Engineer: Oily side chains lie among charged ones on this mostly helical site, so a binder must cover the former without stranding the latter away from water. The target is an archaeal carboxymuconolactone decarboxylase family protein: MGGRKMRSGDEALKAFQKFSEDFPEDFQKFTTFASKPYMFFDPKTRELIITTILAAKGYESEFKFHLNELMRNGFTTEELKNLLLLLLIYLGAPKFLQVFRWCKEEGKL

The starting nanobody, numbered sequentially along its chain, is: QVQLQESGGGLVQAGGSLRLSCTYSGQGVFIYKLGWFRQAPGKERETVATIWIPLGSTQYADAVKGRFTISRDNAKDTVYLEMNSLKPEDTAVYYCASGSIRGFGTFEINWGQGTQVTVSS

Modelled complex:
């Protein structure tokens, strides 16, 4: 099976498309308020916050997408190692090991 | 990446009309709004008009209400600014801009290169 899977980001974009088509008034309200806090923070800070929340919640695909955005915005491997150590301290070994594995799968460690 | 290209600027006498066009495209993004902004020399860029996708609702700066109309042609991926009853204070570089979503909710603003509008007395 030479199966290719659509990236989770592409699936999320399709979901946003359906959201906009099926709920156009609510979609406009959502994009209006959601963009404000997103634009408040500089990109590195924003992606660090989002990536950390997604790690804690266990959203693998979303974490991997935003991890890549975080690294693209100047987050270093040393910073990433220290982020993982904070996860160990505050969330424990199981979460640390889970997120560590995700980082290795994305080639960031 | 969203690409935006403006056209239709030029020189016009006060009281005249112009129509600006902006073609937009992008891979891996969802464009949820489009807008026109303007910047006069030595001044900050300011919002002129915005149109939301897909609903098509619009917003205008007070200075242009009743004179300018933003519209979109879905088939041509083009947004327009129809400018009527032009005044010398409308002189500026006009920029097309987009609000877009990439990936899992990465919001972006993208800008065109701008087109000059000059309104003479």
């Amino acid at each position: 099976m030479g199966g290719r899977k659509m990236r989770s980001g592409d699936e999320a974009l399709k979901a946003f498309q359906k959201f906009s088509e099926d709920f156009p008034e609510d979609f406009q309200k959502f994009t209006t308020f959601a963009s404000k806090p997103y634009m408040f923070f500089d990109p590195k800070t924003r992606e660090l916050i989002i990536t950390t929340i997604l790690a804690a919640k266990g959203y693998e695909s979303e974490f991997k997408f935003h991890l890549n955005e975080l690294m693209r915005n100047g987050f270093t491997t040393e910073e990433l190692k220290n982020l993982l150590l904070l996860l160990l301290i505050y969330l424990g070994a199981p979460k640390f090991l889970q997120v560590f594995r995700w980082c290795k799968e994305e080639g960031k460690l | 990446q969203v690409q935006l290209q403006e056209s239709g600027g030029g020189l016009v006498q006060a009281g005249g009309s112009l129509r600006l066009s902006c073609t937009y495209s992008g891979q891996g993004v969802f464009i949820y709004k489009l807008g026109w902004f303007r910047q006069a020399p030595g001044k900050e860029r300011e919002t002129v008009a915005t149109i939301w996708i897909p609903l098509g609702s619009t917003q205008y700066a007070d200075a242009v209400k009743g004179r300018f109309t933003i519209s979109r042609d879905n088939a041509k991926d083009t947004v327009y600014l129809e400018m009527n009853s032009l005044k010398p204070e409308d002189t500026a570089v006009y920029y097309c801009a987009s609000g877009s979503i990439r990936g899992f909710g990465t919001f972006e603003i993208n800008w065109g290169q701008g087109t000059q509008v000059t309104v003479s007395s």

Analyst: All structures and outcomes here come from computation, not experiment.

Engineer: Take Y to I at position 32 in CDR1 and F to Y at 107 in CDR3.

Analyst: The modelled interface deteriorates sharply, leaving no reliable pose. The original rings both touch the target's T31, with binder F107 also against A34, S35 and Y38. Either substitution could be responsible.

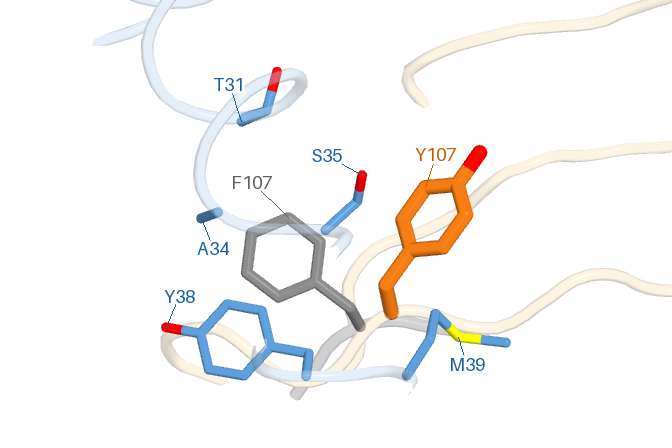
F to Y at 107 beside target T31, A34, S35 and Y38, with old side chains gray, new ones orange and target residues blue. The close-ups each come from a single predicted structure, whose polar contacts are dashed; the text follows the consensus of the predictions, so the two can differ.

Engineer: What about G to K at 28 and V to M at 29, in CDR1?

Analyst: Predicted binding is essentially unchanged. Both original residues merely graze the target's L13, as does the methionine. The lysine gains a salt bridge to target D10, perhaps too exposed to water to matter.

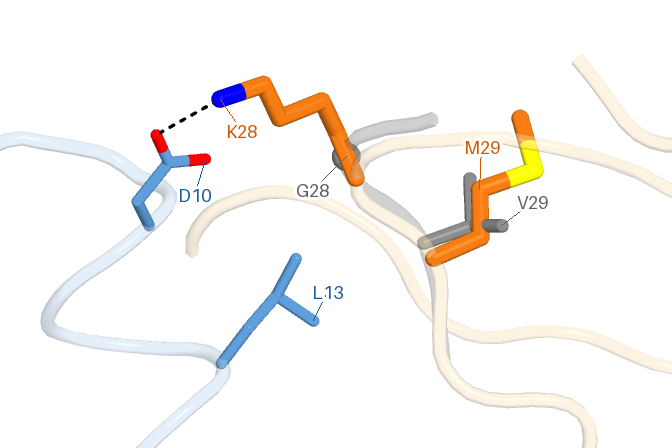
G to K at 28 and V to M at 29, near target D10 and L13.

Engineer: And Y to D at 32, with F to Y at 104 and F to L at 107 in CDR3?

Analyst: These are predicted to weaken binding greatly, and no dependable pose emerges. Aspartate may be ill suited to replace a ring beside the target's F27, but three aromatic positions change together. The starting design remains the current lead.

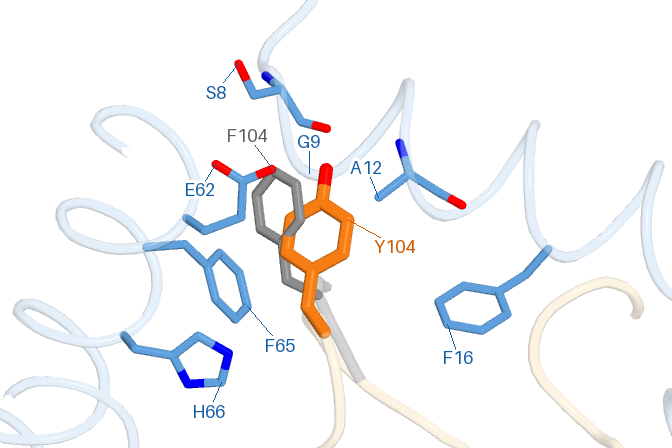
F to Y at 104, overlaid on the earlier pose near target A12, E62 and F65.

Engineer: How do F to L at 30 in CDR1 and P to A at 54 in CDR2 fare?

Analyst: The modelled interface improves, making this the current lead. The leucine keeps the target's Q17 and F27 and trades S20 for F16, plausibly a better partner for a hydrocarbon. Position 54 shifts from target S20 to P24. Neither substitution is tested alone.

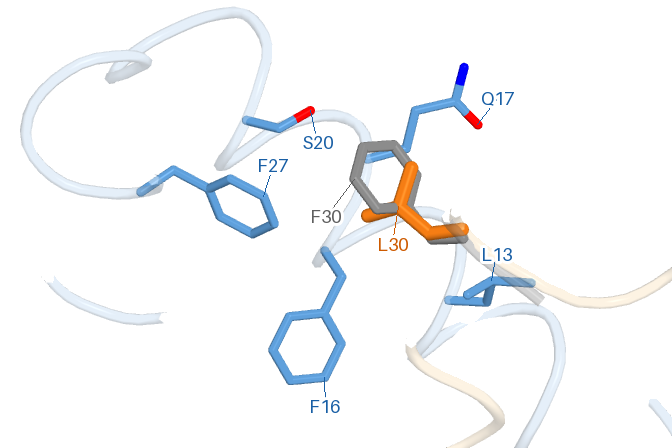
F to L at 30, among target F16, Q17, S20 and F27.

Engineer: Consider F to L at 104 and G to A at 105, in CDR3.

Analyst: The pair is predicted to weaken binding. The alanine reaches the target's F16, but the leucine gives up S8, G9 and S61 while retaining the backbone hydrogen bond to H66. It probably fills less space than the ring.

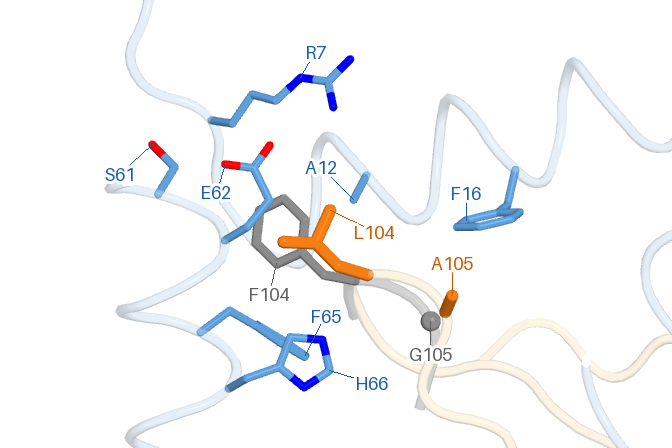
F to L at 104 and G to A at 105, near target F16, S61 and F65.

Engineer: Take W to L at 52 and A to W at 54 in CDR2, plus G to Y at 103 in CDR3.

Analyst: The modelled interface deteriorates badly, with no trustworthy placement. The binder loses a ring that lay against target Q28 and T32, and gains bulk near P24 and near L13 and F65. Lost packing or crowding could explain it.

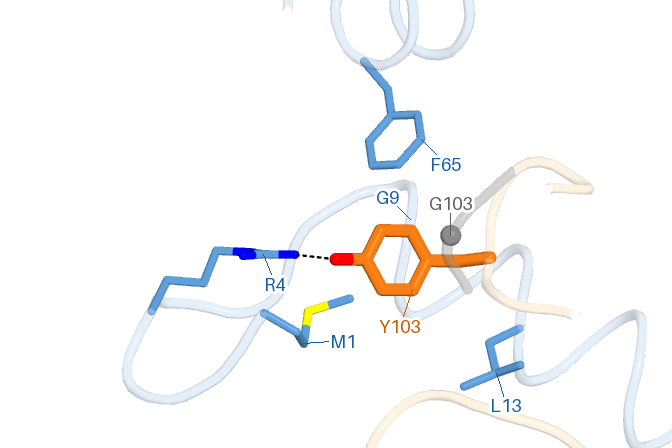
G to Y at 103, near target G9, L13 and F65.

Engineer: What of F to Y at 104 with G to L at 105?

Analyst: This design is predicted to strengthen binding and becomes the current lead. The tyrosine keeps most of the old ring's contacts. Where glycine only skimmed the surface, leucine meets the target's F16 and F30. Covering those oily rings is the likely gain, though the substitutions come together.

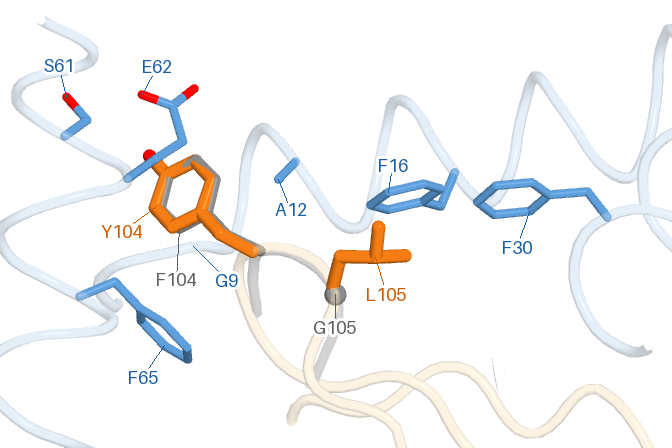
F to Y at 104 and G to L at 105, beside target F16, F30 and F65.

Engineer: Suppose G to S at 28, L to P at 30 and L to I at 105.

Analyst: A large deterioration follows, and the modelled complex has no credible pose. Both leucines lay against the target's F16. Proline might also distort CDR1, but the cause is unresolved.

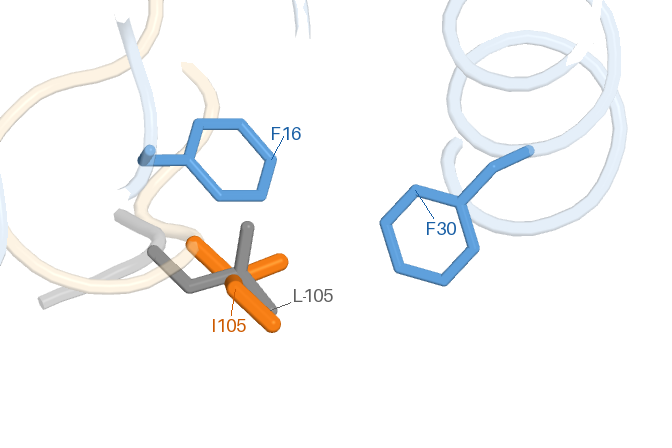
L to I at 105, with target F16 and F30.

Engineer: And L to I at 105 with S to R at 57 in CDR2?

Analyst: Binding is predicted to weaken. Arginine loses serine's hydrogen bond to the target's Q28, while isoleucine keeps target F16 but loses F30. Branching nearer the backbone may shorten its reach. Either loss could matter.

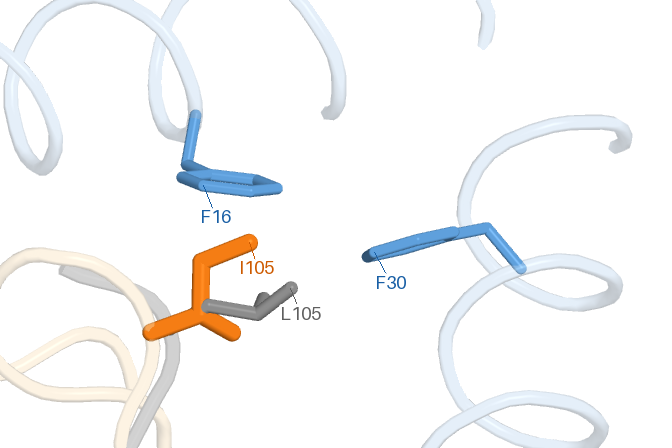
L to I at 105, shown against target F16 and F30.

Engineer: Consider L to M at 55 in CDR2, G to L at 103 and L to F at 105.

Analyst: The modelled interface deteriorates markedly. Methionine retains the target's P24, E25 and Q28, so suspicion falls on CDR3. There, the new leucine presses on target G9, L13 and F65, which glycine only brushed, and the phenylalanine loses target F30. The added bulk may unseat the loop.

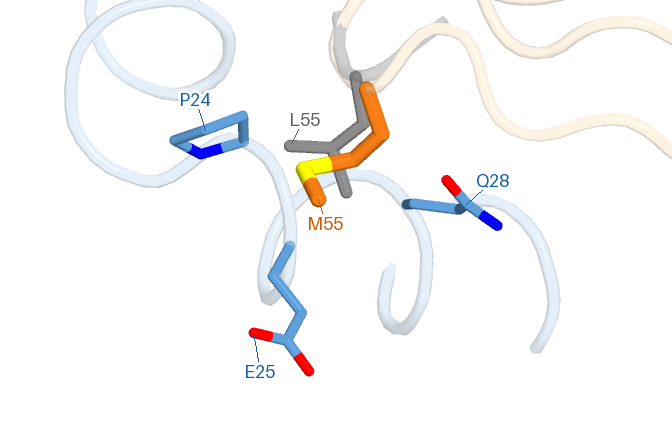
L to M at 55, beside target P24, E25 and Q28.

Engineer: How about L to A at 55, with I to F at 101 and T to V at 106 in CDR3?

Analyst: Together they improve the modelled interface and become the current lead. The phenylalanine adds the target's L13 to F16 and F27, a patch suited to an oily ring. Valine, which swaps threonine's hydroxyl for a methyl, moves from target Y38 to F65 and E69. Alanine retains only P24. Their separate contributions are unknown.

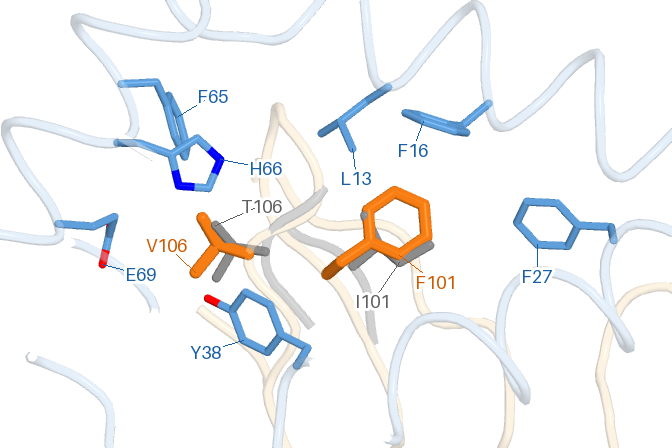
T to V at 106 and I to F at 101, among target L13, F16, F27, F65 and E69.

Engineer: Take S to T at 57, F to I at 101 and I to E at 109 in CDR3.

Analyst: The modelled interface holds about level. Threonine preserves the hydrogen bond to the target's Q28, and glutamate still touches M39. Isoleucine makes only faint contact where the ring sat, but binder L30, Y32 and F107 gain contacts that may compensate.

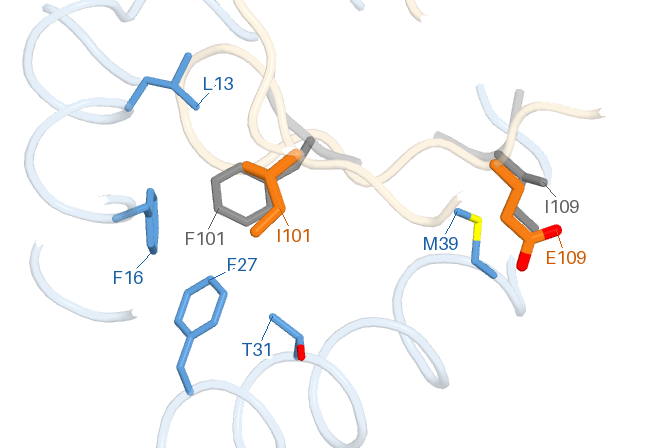
F to I at 101 and I to E at 109, near target L13, F16, F27 and M39.

Engineer: What happens with A to Y at 55, L to V at 105 and I to K at 109?

Analyst: Predicted binding weakens severely, and no pose is reliable. The replaced residues touched the target's P24, its F16 and F30, and its M39, respectively. Valine may be too short to span the two rings, though any of these substitutions could contribute.

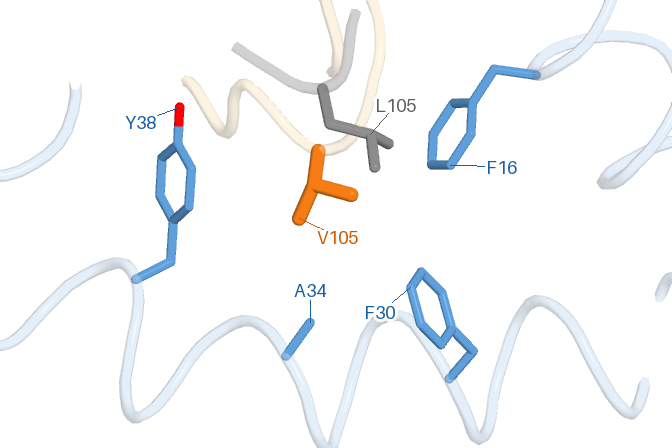
L to V at 105, near target F16, F30, A34 and Y38.

Engineer: And L to Y at 30 with Y to N at 104?

Analyst: The modelled interface deteriorates substantially. Tyrosine at 30 gains a hydrogen bond to the target's S20 but leaves F16 and F27. Asparagine keeps the backbone bond to H66 while losing G9, A12 and S61. Hydrogen bonding apparently does not repay the lost packing.

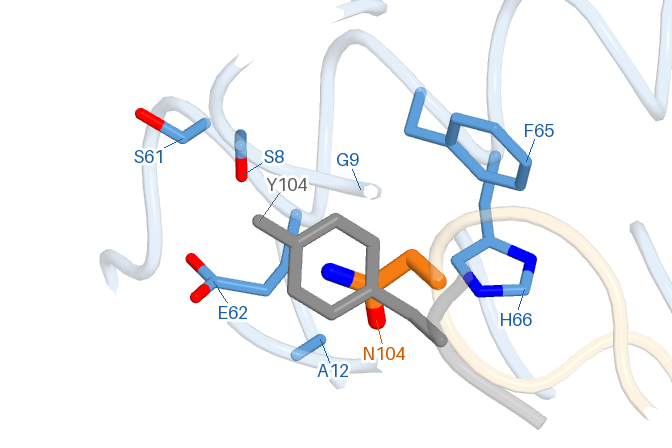
Y to N at 104, near target G9, A12, S61 and H66.

Engineer: Consider F to L at 101 and E to L at 108, both in CDR3.

Analyst: Little changes in predicted binding, so the current lead stays. Leucine at 101 keeps the target's F16 and F27 without L13, suggesting that a ring is optional. Position 108 hardly reaches target M39 with either side chain.

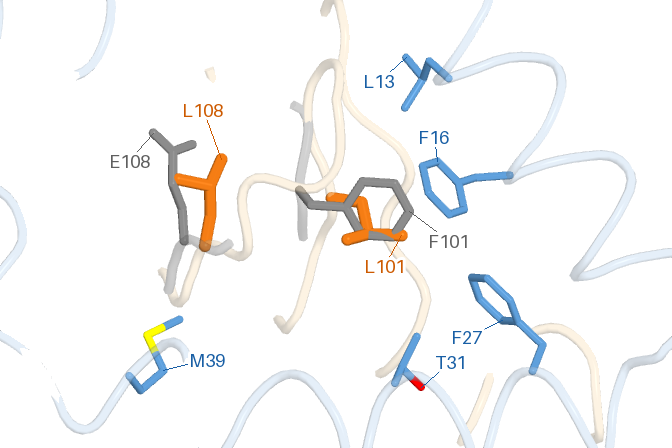
F to L at 101 and E to L at 108, near target F16, F27 and M39.

Engineer: What about L to G at 105 and V to T at 106?

Analyst: These reversions are predicted to weaken binding greatly. Glycine gives up the target's F16 and F30, and threonine leaves F65 and E69 to hydrogen bond with Y38. This supports hydrophobic side chains across the pair, without separating their effects.

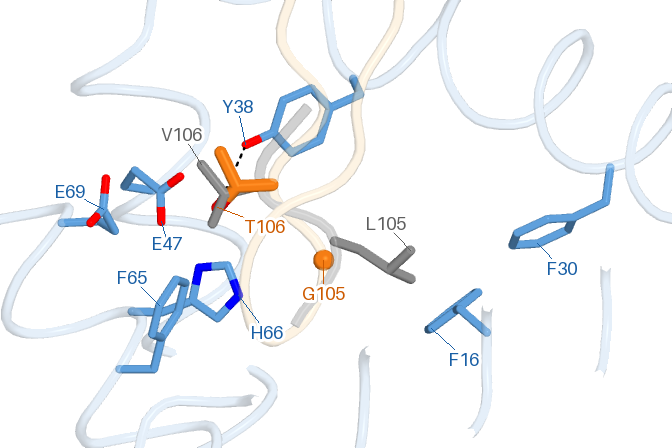
V to T at 106 and L to G at 105, among target F16, F30, Y38 and F65.

Engineer: Suppose L to I at 30, Y to N at 32 and F to I at 107.

Analyst: The modelled interface deteriorates steeply. Position 30 trades the target's F27 for L13, and 107 slips off A34 and S35. New hydrogen bonds, from asparagine to target T31 and from the backbone at 107 to Y38, seem a poor exchange for two rings.

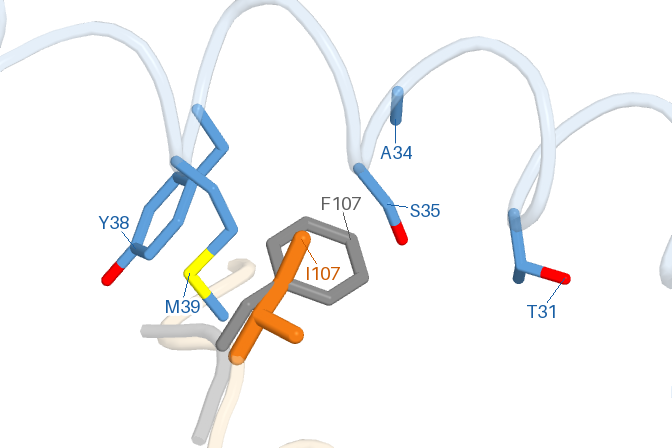
F to I at 107, beside target A34, S35, Y38 and M39.

Engineer: Take L to F at 30, Y to G at 104 and V to G at 106.

Analyst: Binding is predicted to become much weaker. Phenylalanine touches more of the target than leucine did, but the glycines forfeit the packing around target F65, although the backbone bond to H66 survives. They probably leave a gap and loosen CDR3.

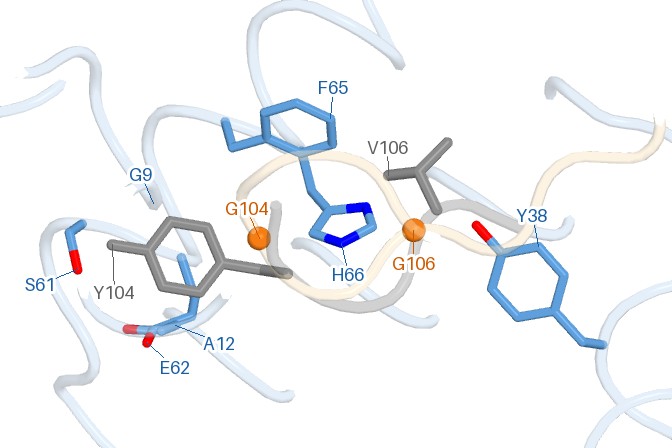
Y to G at 104 and V to G at 106, near target A12, F65, H66 and E69.

Engineer: And F to Y at 101 with G to F at 103?

Analyst: The modelled interface deteriorates heavily. Tyrosine loses the target's F27, while the ring at 103 pushes against G9, D10, L13 and F65. Binder L30, A54 and V106 also lose contacts, suggesting that the added bulk shifts the nanobody.

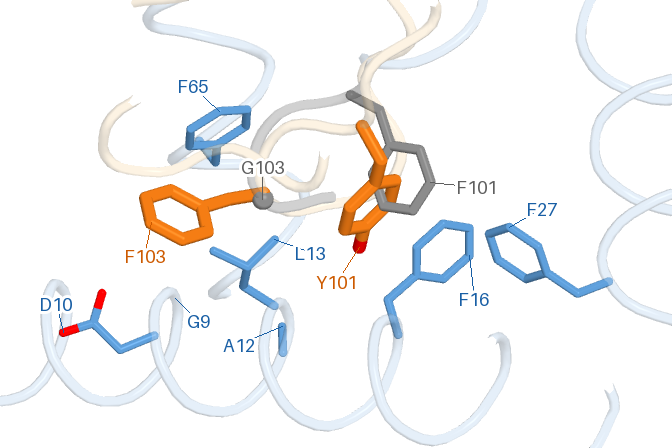
G to F at 103 and F to Y at 101, among target G9, D10, L13 and F65.

Engineer: Which design is best overall?

Analyst: The one carrying L30, A54, A55, F101, Y104, L105 and V106. Its interface is confidently modelled and predicted to bind far more strongly than the start: QVQLQESGGGLVQAGGSLRLSCTYSGQGVLIYKLGWFRQAPGKERETVATIWIAAGSTQYADAVKGRFTISRDNAKDTVYLEMNSLKPEDTAVYYCASGSFRGYLVFEINWGQGTQVTVSS

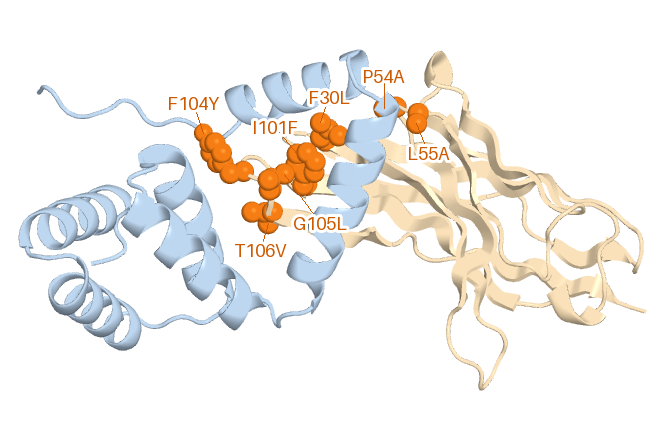
The final complex, target pale blue and binder pale orange, with side chains differing from the start as orange spheres.

Engineer: What does this target want from a binder?

Analyst: The predictions favor hydrophobic cover of the target's F16, F27 and F30, supplied by leucines at binder positions 30 and 105 and phenylalanine or leucine at 101. They favor an aromatic ring at 104 and valine at 106 against target F65, with the backbone at 104 bonded to H66.

Around that core, the best model keeps the binder's Y32, W52 and F107, alanines at 54 and 55, a small hydroxyl side chain at 57 for target Q28, and R102 paired with target E69. Positions 28, 29 and 108 appear tolerant.

Although substitutions always come in groups, the predictions consistently disfavor bulk at 103, losing the ring at 104 and replacing leucine at 105. They also argue against trading hydrophobic packing for an extra hydrogen bond.